# Fitting a nanobody to a helix-turn-helix regulator

A histidine projects from one helix of the target, offering a ring that can both pack against aromatic side chains and form hydrogen bonds. The target is a helix-turn-helix transcriptional regulator from Bacillales, possibly just one domain of it, and the binder is a nanobody. Every structure and binding effect described here is computed, not measured.

Target sequence: MDFTSTVKNILSQNGMKNAELARQAGYSSQHIHDLLSGDRRWNEDSMNKVCDVLGIKVNYQTTESNVEVINQVDCSH

Starting nanobody: QVQLVESGGGLVQAGGSLRLSCAASGFTFDIDVMYWYRQAPGKEREWVAAIEVDRGIAEYADSVKGRFTISRDNAKNTVYLQMNSLKPEDTAVYYCYVYDLVKYWGQGTQVTVSA

Predicted structure:
């Protein structure tokens, strides 16, 4: 699920309208419309502000547990 | 059935005024914001104005600030665009627009401003 879909789902769950999200995040209604409709790309500032409003915590996890050594063992060809 | 119906377009001389209307009906959700867009010949559709239906808070594109006023009726199902001090550059098809998960467009109303 991408970030835009996550935001839309939370807005639906909370019963929060797009204009209210805009007000709380410090953006115009047009700006939030463009982000949610795909007419504008998210950036770090807009994601952080929307996450703060909606209570979204972003956790980063590495998938690098599959290091080259593991792959060579798998491919023990 | 979902409908957005624009009216009030026409031909007017530069410096004149027009008032557009958009009536919304058949929506299964509460409309949050109603928008006006326009498209001049050979150009991409561009945003003009928006109004938050419940609070009446309006927003405008820079090109129309001070000349256009968006408003709504008491029932909140019709919005108006008062266009004053019209210029030939304002010549376009004007569309009423609503967004909720998908984009909803009206049929458009032609505004022509002659020199």
């Amino acid at each position: 699920m991408d970030f835009t879909s996550t935001v839309k789902n939370i807005l639906s769950q909370n019963g929060m309208k797009n204009a209210e999200l805009a007000r709380q995040a410090g953006y115009s209604s047009q700006h939030i419309h463009d982000l949610l409709s795909g007419d504008r790309r998210w950036n770090e500032d807009s994601m952080n502000k929307v996450c703060d409003v909606l209570g979204i915590k972003v956790n980063y996890q590495t998938t690098e547990s599959n290091v080259e050594v593991i792959n060579q063992v798998d491919c023990s060809h | 059935q979902v409908q957005l119906v624009e009216s009030g377009g026409g031909l007017v001389q530069a410096g004149g005024s027009l008032r557009l209307s958009c009536a919304a009906s058949g929506f299964t959700f509460d409309i949050d914001v109603m928008y006006w867009y326009r498209q001049a010949p050979g150009k991409e559709r561009e945003w003009v104005a928006a109004i938050e239906v419940d609070r009446g808070i309006a927003e405008y594109a820079d090109s129309v600030k001070g000349r256009f006023t968006i408003s709504r009726d008491n029932a909140k199902n019709t919005v108006y665009l008062q266009m004053n001090s019209l210029k030939p550059e304002d010549t376009a098809v004007y569309y009423c627009y609503v967004y909720d998960l998908v984009k909803y467009w009206g049929q458009g109303t032609q505004v022509t401003v002659s020199a």

Numbering runs sequentially along each chain, without an antibody scheme. Each design is made from the current lead, the best design so far.

## The CDR1 aspartate and the interface tyrosines

Problem: What is your verdict on D to T at position 32 with Y to Q at position 99: a help, a hindrance or neither for predicted binding?

Solution: A large hindrance. In the current lead, binder D32 rests against target K17 and hydrogen-bonds to the backbone of N18 and A19. Binder Y99, in CDR3, lies across target H33, L36 and S37, with hydrogen bonds to K8 and the L36 backbone. The new design cannot be placed reliably, and neither change can be blamed alone.

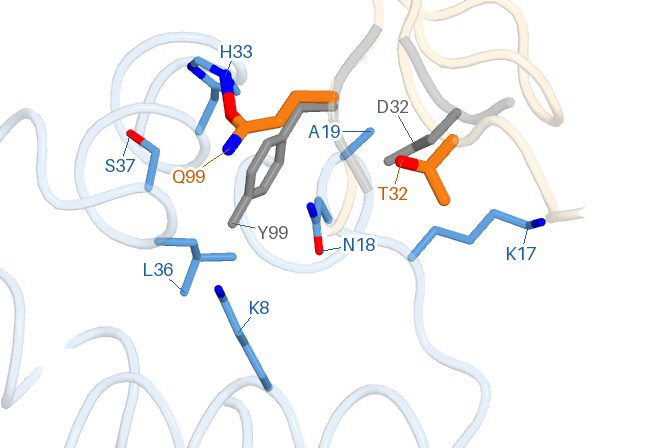
Y to Q at position 99 and D to T at position 32, with old side chains gray, new ones orange, and target residues including K17 and H33 blue. The close-ups each come from a single predicted structure, whose polar contacts are dashed; some don't hold up in repeat predictions, and the text doesn't count them.

Problem: With Y to T at position 97, is modelled binding tightened or loosened?

Solution: Greatly loosened, by the look of it. Binder Y97, in CDR3, both packs against and hydrogen-bonds to target H33. With threonine, no trustworthy complex emerges. It keeps a hydroxyl but probably lacks the reach and flat surface that suit the histidine.

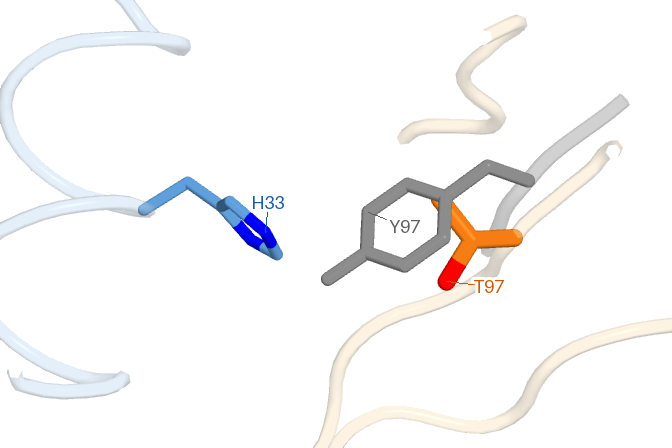
Y to T at position 97, beside target H33.

Problem: Would skipping E to D at position 59 with Y to E at position 99 mean missing a better predicted binder?

Solution: No, predicted binding declines sharply. Binder E59, in CDR2, sits against target S28 and S29, hydrogen-bonding to the S29 side chain and the backbone of S29 and Q30. The new arrangement is uncertain. Aspartate may fall short of those partners, while glutamate at 99 replaces a broad ring with a charge.

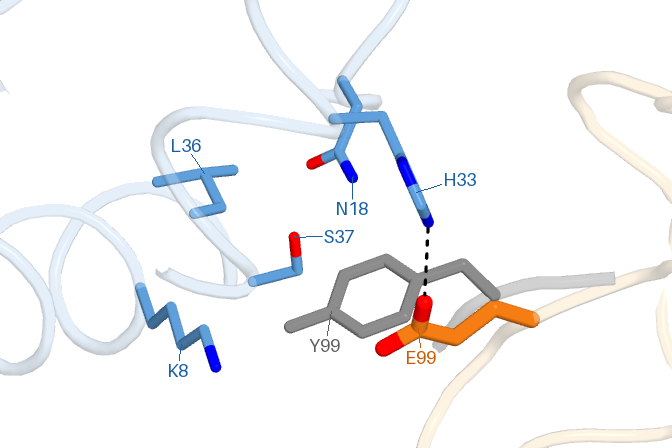
Y to E at position 99, with target K8, H33, L36 and S37.

Problem: Suppose someone changes Y to W at position 35 and E to D at position 59. Is that a predicted upgrade?

Solution: No, a downgrade. In CDR1, tryptophan keeps the tyrosine's packing against target H33 and adds a hydrogen bond to Q30, while binder E52 gains one to target S29. However, D59 only grazes target S28, and losing the glutamate's hydrogen bonds may outweigh those gains.

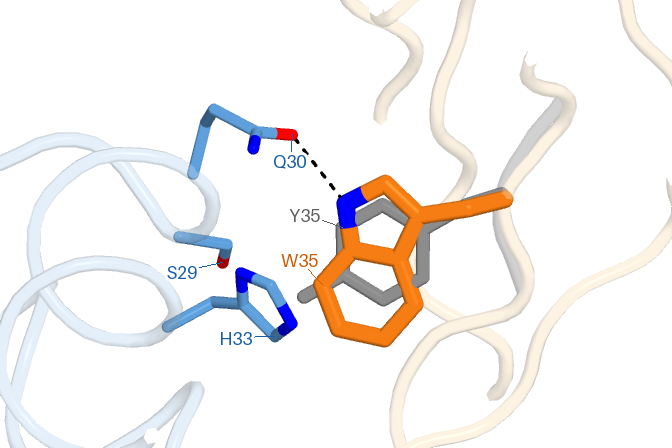
Y to W at position 35, with target S29, Q30 and H33.

## Around the target's charged side chains

Problem: Are D to E at position 30 and R to D at position 55 together a help, a hindrance or neither?

Solution: A predicted hindrance. In CDR1, position 30 goes from brushing target K17 to forming a salt bridge with it. In CDR2, R55 lies against target R23 despite their like charges, and D55 makes a salt bridge there instead. These seemingly favorable contacts do not explain the result.

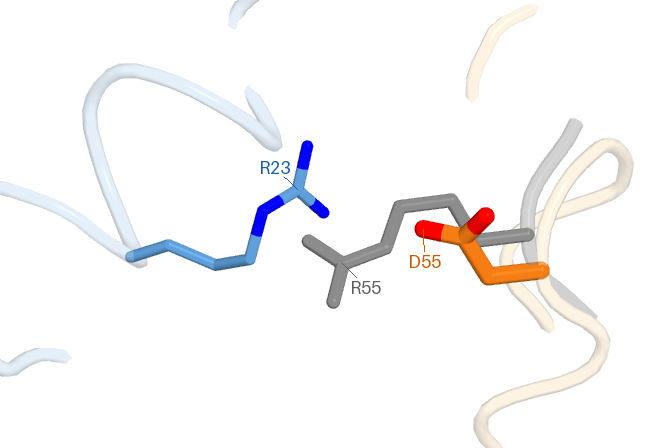
R to D at position 55, beside target R23.

Problem: Does D to K at position 32 tighten or loosen computed binding?

Solution: It loosens it greatly. The aspartate hydrogen-bonds to the target backbone at N18 and A19, whereas the lysine design finds no dependable placement. Backbone NH groups at the start of a helix welcome a carboxylate. Lysine cannot accept those bonds and may also repel target K17.

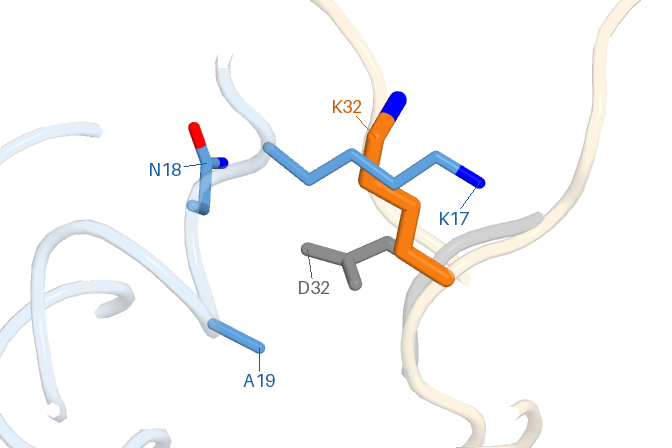
D to K at position 32, laid onto the earlier design's pose beside target K17, N18 and A19.

Problem: If R to K at position 55 is left off the panel, is a better binder missed?

Solution: No, it is predicted to bind about the same, so the current lead stays. Like arginine, lysine rests against target R23 and brings a positive charge close to it, apparently preserving both the benefit and the cost.

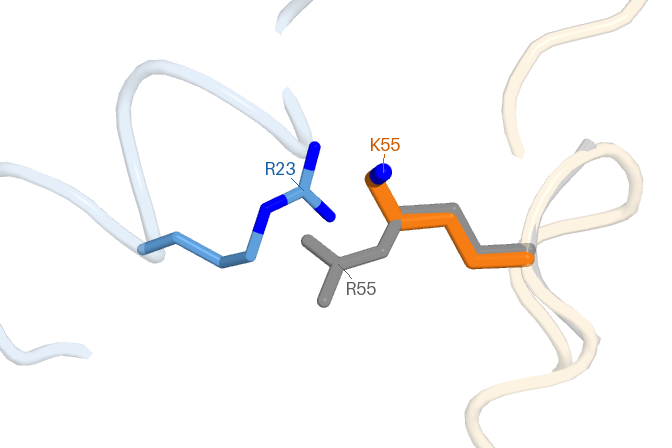
R to K at position 55, beside target R23.

Problem: Would V to Y at position 33 with Y to T at position 99 upgrade predicted binding?

Solution: No, it is a severe downgrade. Binder V33, in CDR1, lightly touches target A19 and S29, and the new design has no convincing fit. Tyrosine might crowd that spot, while threonine is probably too small to cover the target surface under Y99.

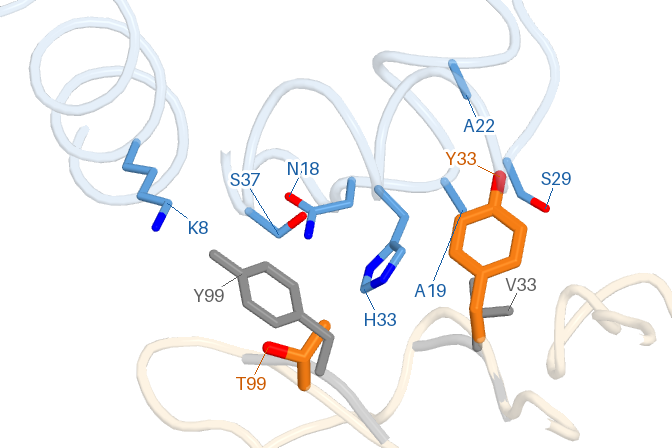
Y to T at position 99 and V to Y at position 33, with target A19, S29, H33 and S37.

Problem: What is your verdict on E to D at position 52 with K to E at position 103?

Solution: A hindrance to predicted binding. Shortening E52 in CDR2 removes its salt bridge to target R23 and most of its contact with A19. Reversing the charge of K103 in CDR3 removes its bridge to target D39, and binder Y99 stops packing against target L36. Gains elsewhere, including a bridge from binder D100 to target K17, apparently do not compensate.

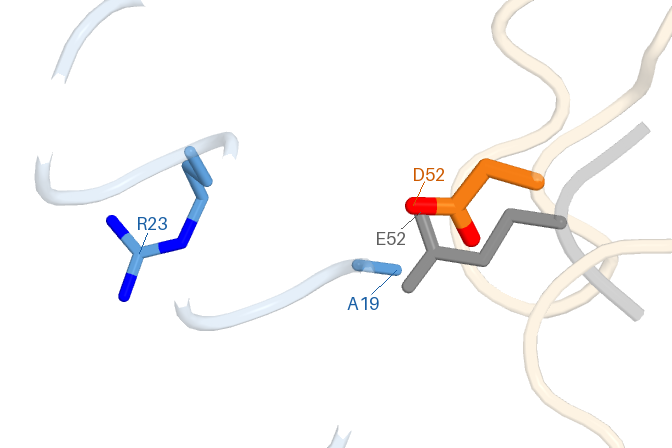
E to D at position 52, with target A19 and R23.

## CDR1 against the target helices

Problem: With Y to F at position 35, is modelled binding tightened or loosened?

Solution: Tightened, by the look of it, and this design becomes the current lead. Tyrosine packs against target H33, while phenylalanine engages both H33 and Q30. Only a hydroxyl is removed, which may let the ring settle closer or avoid burying an unpaired polar group.

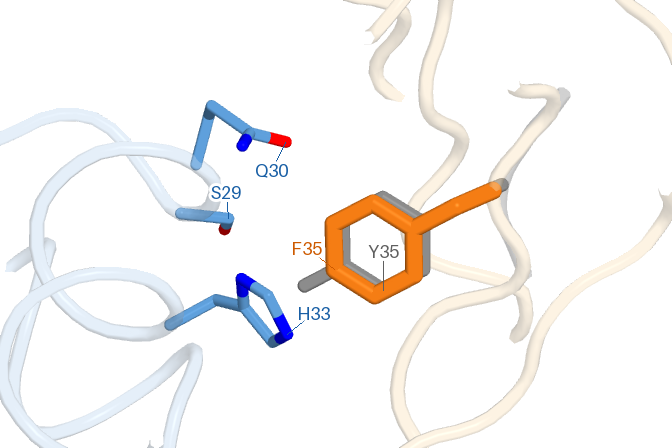
Y to F at position 35, with target S29, Q30 and H33.

Problem: Would passing over D to E at position 32 with K to R at position 103 mean missing a better binder?

Solution: No, predicted binding falls steeply. Binder E32 keeps the aspartate's contacts and adds packing and a hydrogen bond with target N18. Binder R103 keeps the bridge to target D39 and also bonds to the S37 backbone. The contacts leave this loss unexplained.

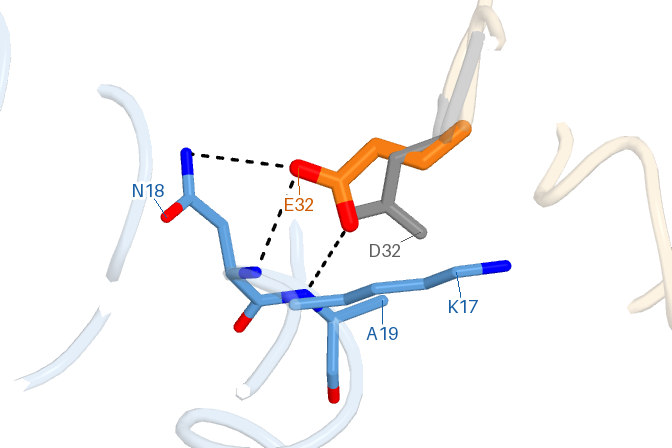
D to E at position 32, with target K17, N18 and A19.

Problem: Suppose someone changes I to L at position 31 and F to Y at position 35. Is that a predicted upgrade?

Solution: No, a downgrade. In CDR1, I31 has no lasting target contact and L31 merely skims target K17. Restoring the hydroxyl at 35 keeps the packing against target H33 but loses Q30, consistent with the earlier preference for phenylalanine.

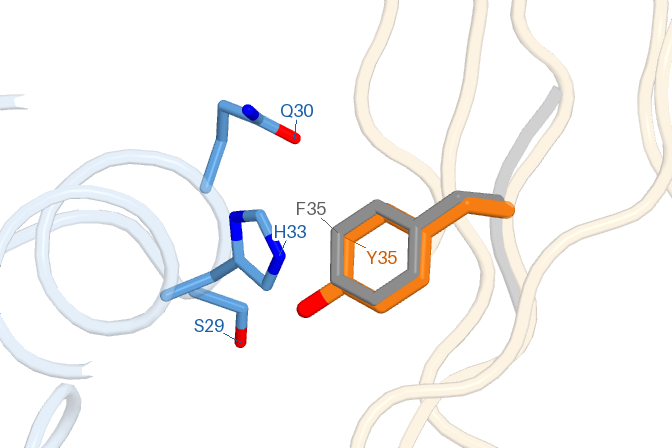
F to Y at position 35, with target S29, Q30 and H33.

Problem: Is F to I at position 35 with D to G at position 54 a help, a hindrance or neither?

Solution: A major predicted hindrance. Binder F35 lies against target Q30 and H33, while D54 in CDR2 has no stable partner in the current lead. The new complex is too uncertain to read. Isoleucine may be a poor substitute for a flat ring, and glycine may make CDR2 too flexible.

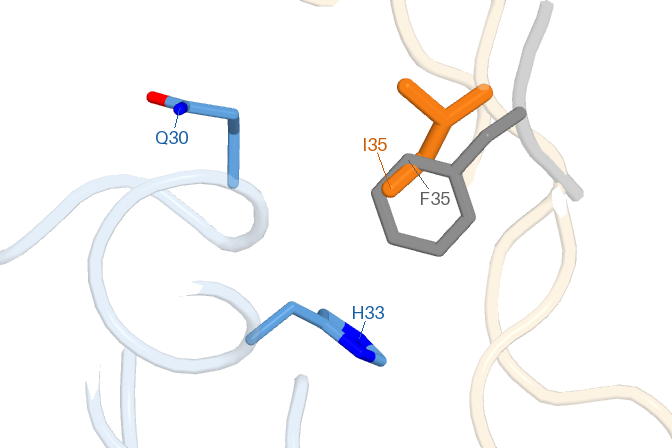
F to I at position 35, with target Q30 and H33.

## Where CDR1 and CDR2 meet the target

Problem: Do V to I at position 33 and R to Y at position 55 tighten or loosen computed binding?

Solution: They tighten it, and both join the current lead. Isoleucine's extra carbon turns a glancing touch on target A19 and S29 into packing. Tyrosine lies against target R23 without arginine's like charge. Either or both could account for the gain, which comes although binder E59 loses a hydrogen bond to target S29.

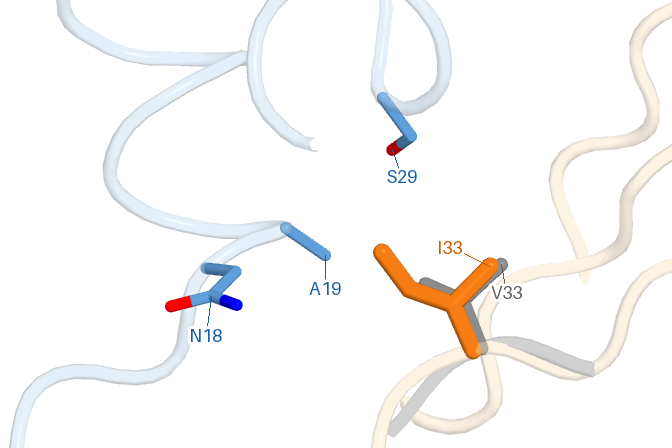
V to I at position 33, with target N18, A19 and S29.

Problem: If F to P at position 35 with I to A at position 57 is left out, is a better binder missed?

Solution: No, expected binding is far weaker. The ring that meets target Q30 and H33 is gone, as is the CDR2 isoleucine that brushes target R23, and no reliable binding mode appears. Proline may also distort the binder's backbone.

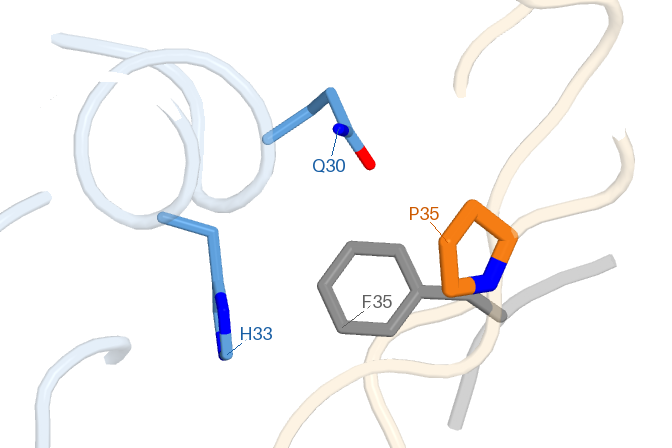
F to P at position 35, with target Q30 and H33.

Problem: Would E to W at position 59 be an upgrade for predicted binding?

Solution: No, a large downgrade. Tryptophan still rests against target S28 and S29, but glutamate's hydrogen bonds to the backbone of S29 and Q30 disappear. This suggests that bulk cannot replace a well-placed acceptor here.

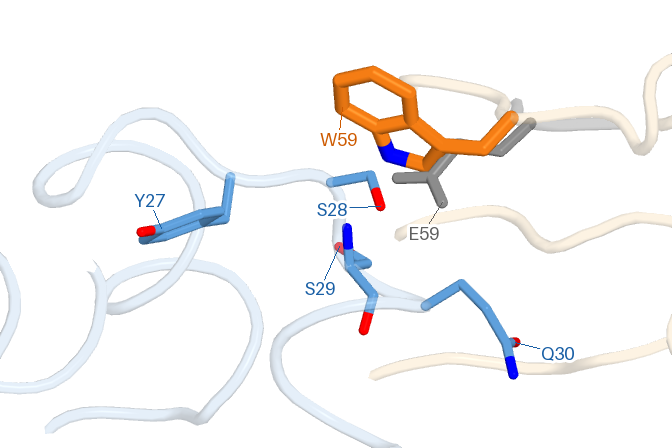
E to W at position 59, with target S28, S29 and Q30.

Problem: What is your verdict on I to L at position 31 with E to Q at position 52?

Solution: A help to predicted binding, and both enter the current lead. Glutamine stays against target A19 and trades the R23 salt bridge for hydrogen bonds to R23 and S29, plausibly because an amide can both donate and accept. Position 31 has no persistent contact before or after, though an indirect effect is possible. Binder D32 and I33 gain packing against target N18, binder F35 shifts from target Q30 to S29, and framework Y37 and W47 lose their hydrogen bonds to target Q30.

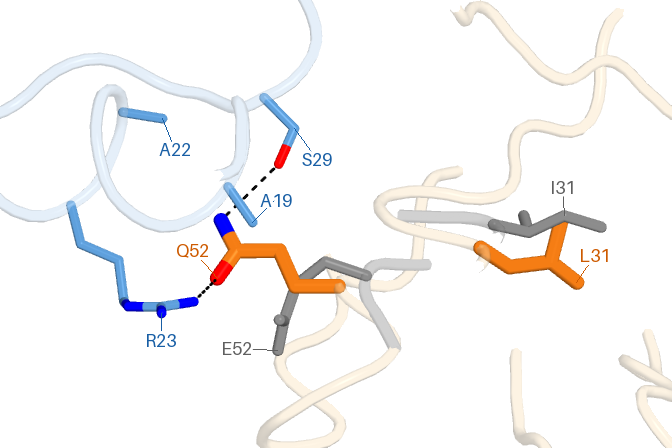
E to Q at position 52 and I to L at position 31, with target A19, R23 and S29.

Problem: With F to W at position 35 and Y to G at position 99, is modelled binding tightened or loosened?

Solution: Much loosened, it seems. Tryptophan adds target Q30 to the ring's contacts with S29 and H33, but glycine keeps none of the tyrosine's contacts. Other contacts shift: binder D54 gains a bridge to target K17, for example, and binder Q52 loses its bond to target R23. The missing tyrosine is a likely cause, though it is not tested alone.

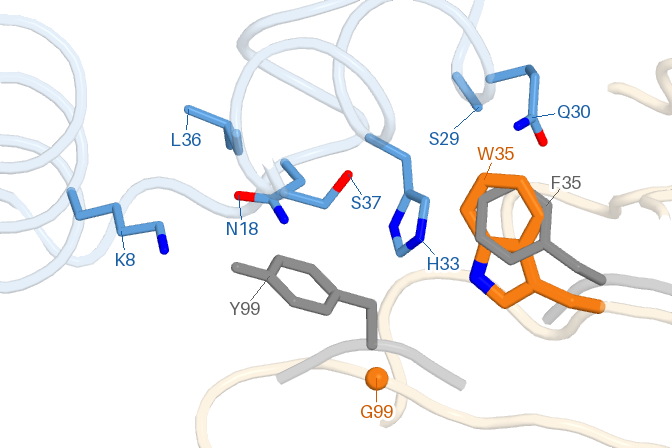
F to W at position 35 and Y to G at position 99, with target K8, Q30, H33 and L36.

Problem: Would omitting F to L at position 35 with A to M at position 50 mean missing a better binder?

Solution: No, predicted binding drops a long way. Binder F35 covers target S29 and H33, and A50 in CDR2 just reaches that same serine. The new design cannot be positioned with confidence. Leucine lacks the aromatic face, and methionine may overfill a small space.

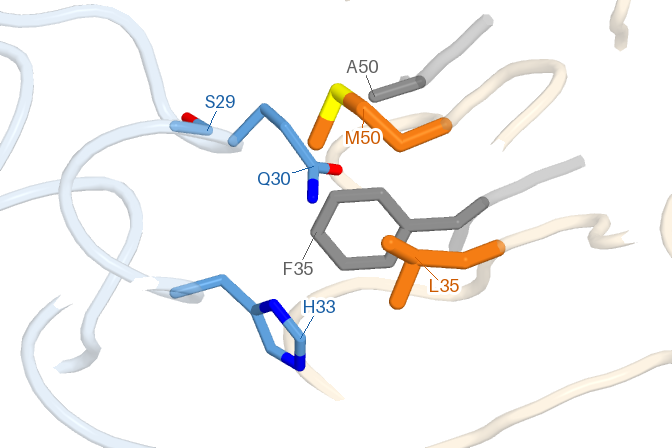
F to L at position 35 and A to M at position 50, with target S29, Q30 and H33.

## The whole interface

The best design carries L31, I33, F35, Q52 and Y55, and is predicted to bind far better than the start, with a confidently modelled interface.

Final nanobody: QVQLVESGGGLVQAGGSLRLSCAASGFTFDLDIMFWYRQAPGKEREWVAAIQVDYGIAEYADSVKGRFTISRDNAKNTVYLQMNSLKPEDTAVYYCYVYDLVKYWGQGTQVTVSA

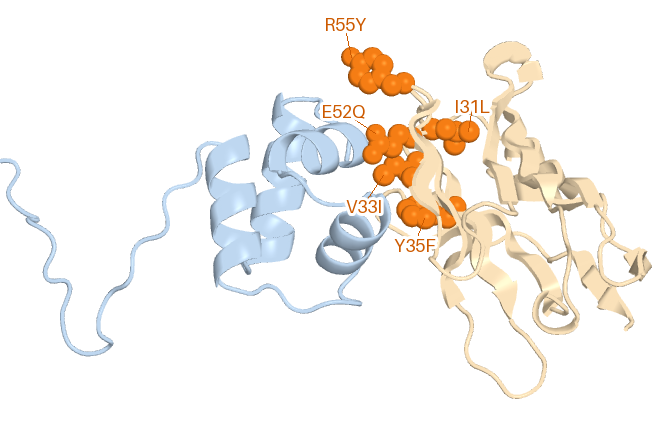
The final complex, with the target pale blue, the binder pale orange and side chains that differ from the start as orange spheres.

The predictions favor aromatic rings around target H33: phenylalanine at binder position 35 and tyrosines at 97 and 99. They also favor carboxylates of particular lengths against the target backbone, aspartate at 32 and glutamate at 59, and the best design keeps lysine at 103 opposite target D39. Near target A19, R23 and S29, they favor isoleucine at 33, glutamine at 52 and tyrosine at 55, although each arrives alongside another change.

They argue against removing the rings, restoring the hydroxyl at 35, reversing the charge at 32, or trading the hydrogen bonds at 59 for bulk. Extra salt bridges alone are no assurance of better predicted binding to this target.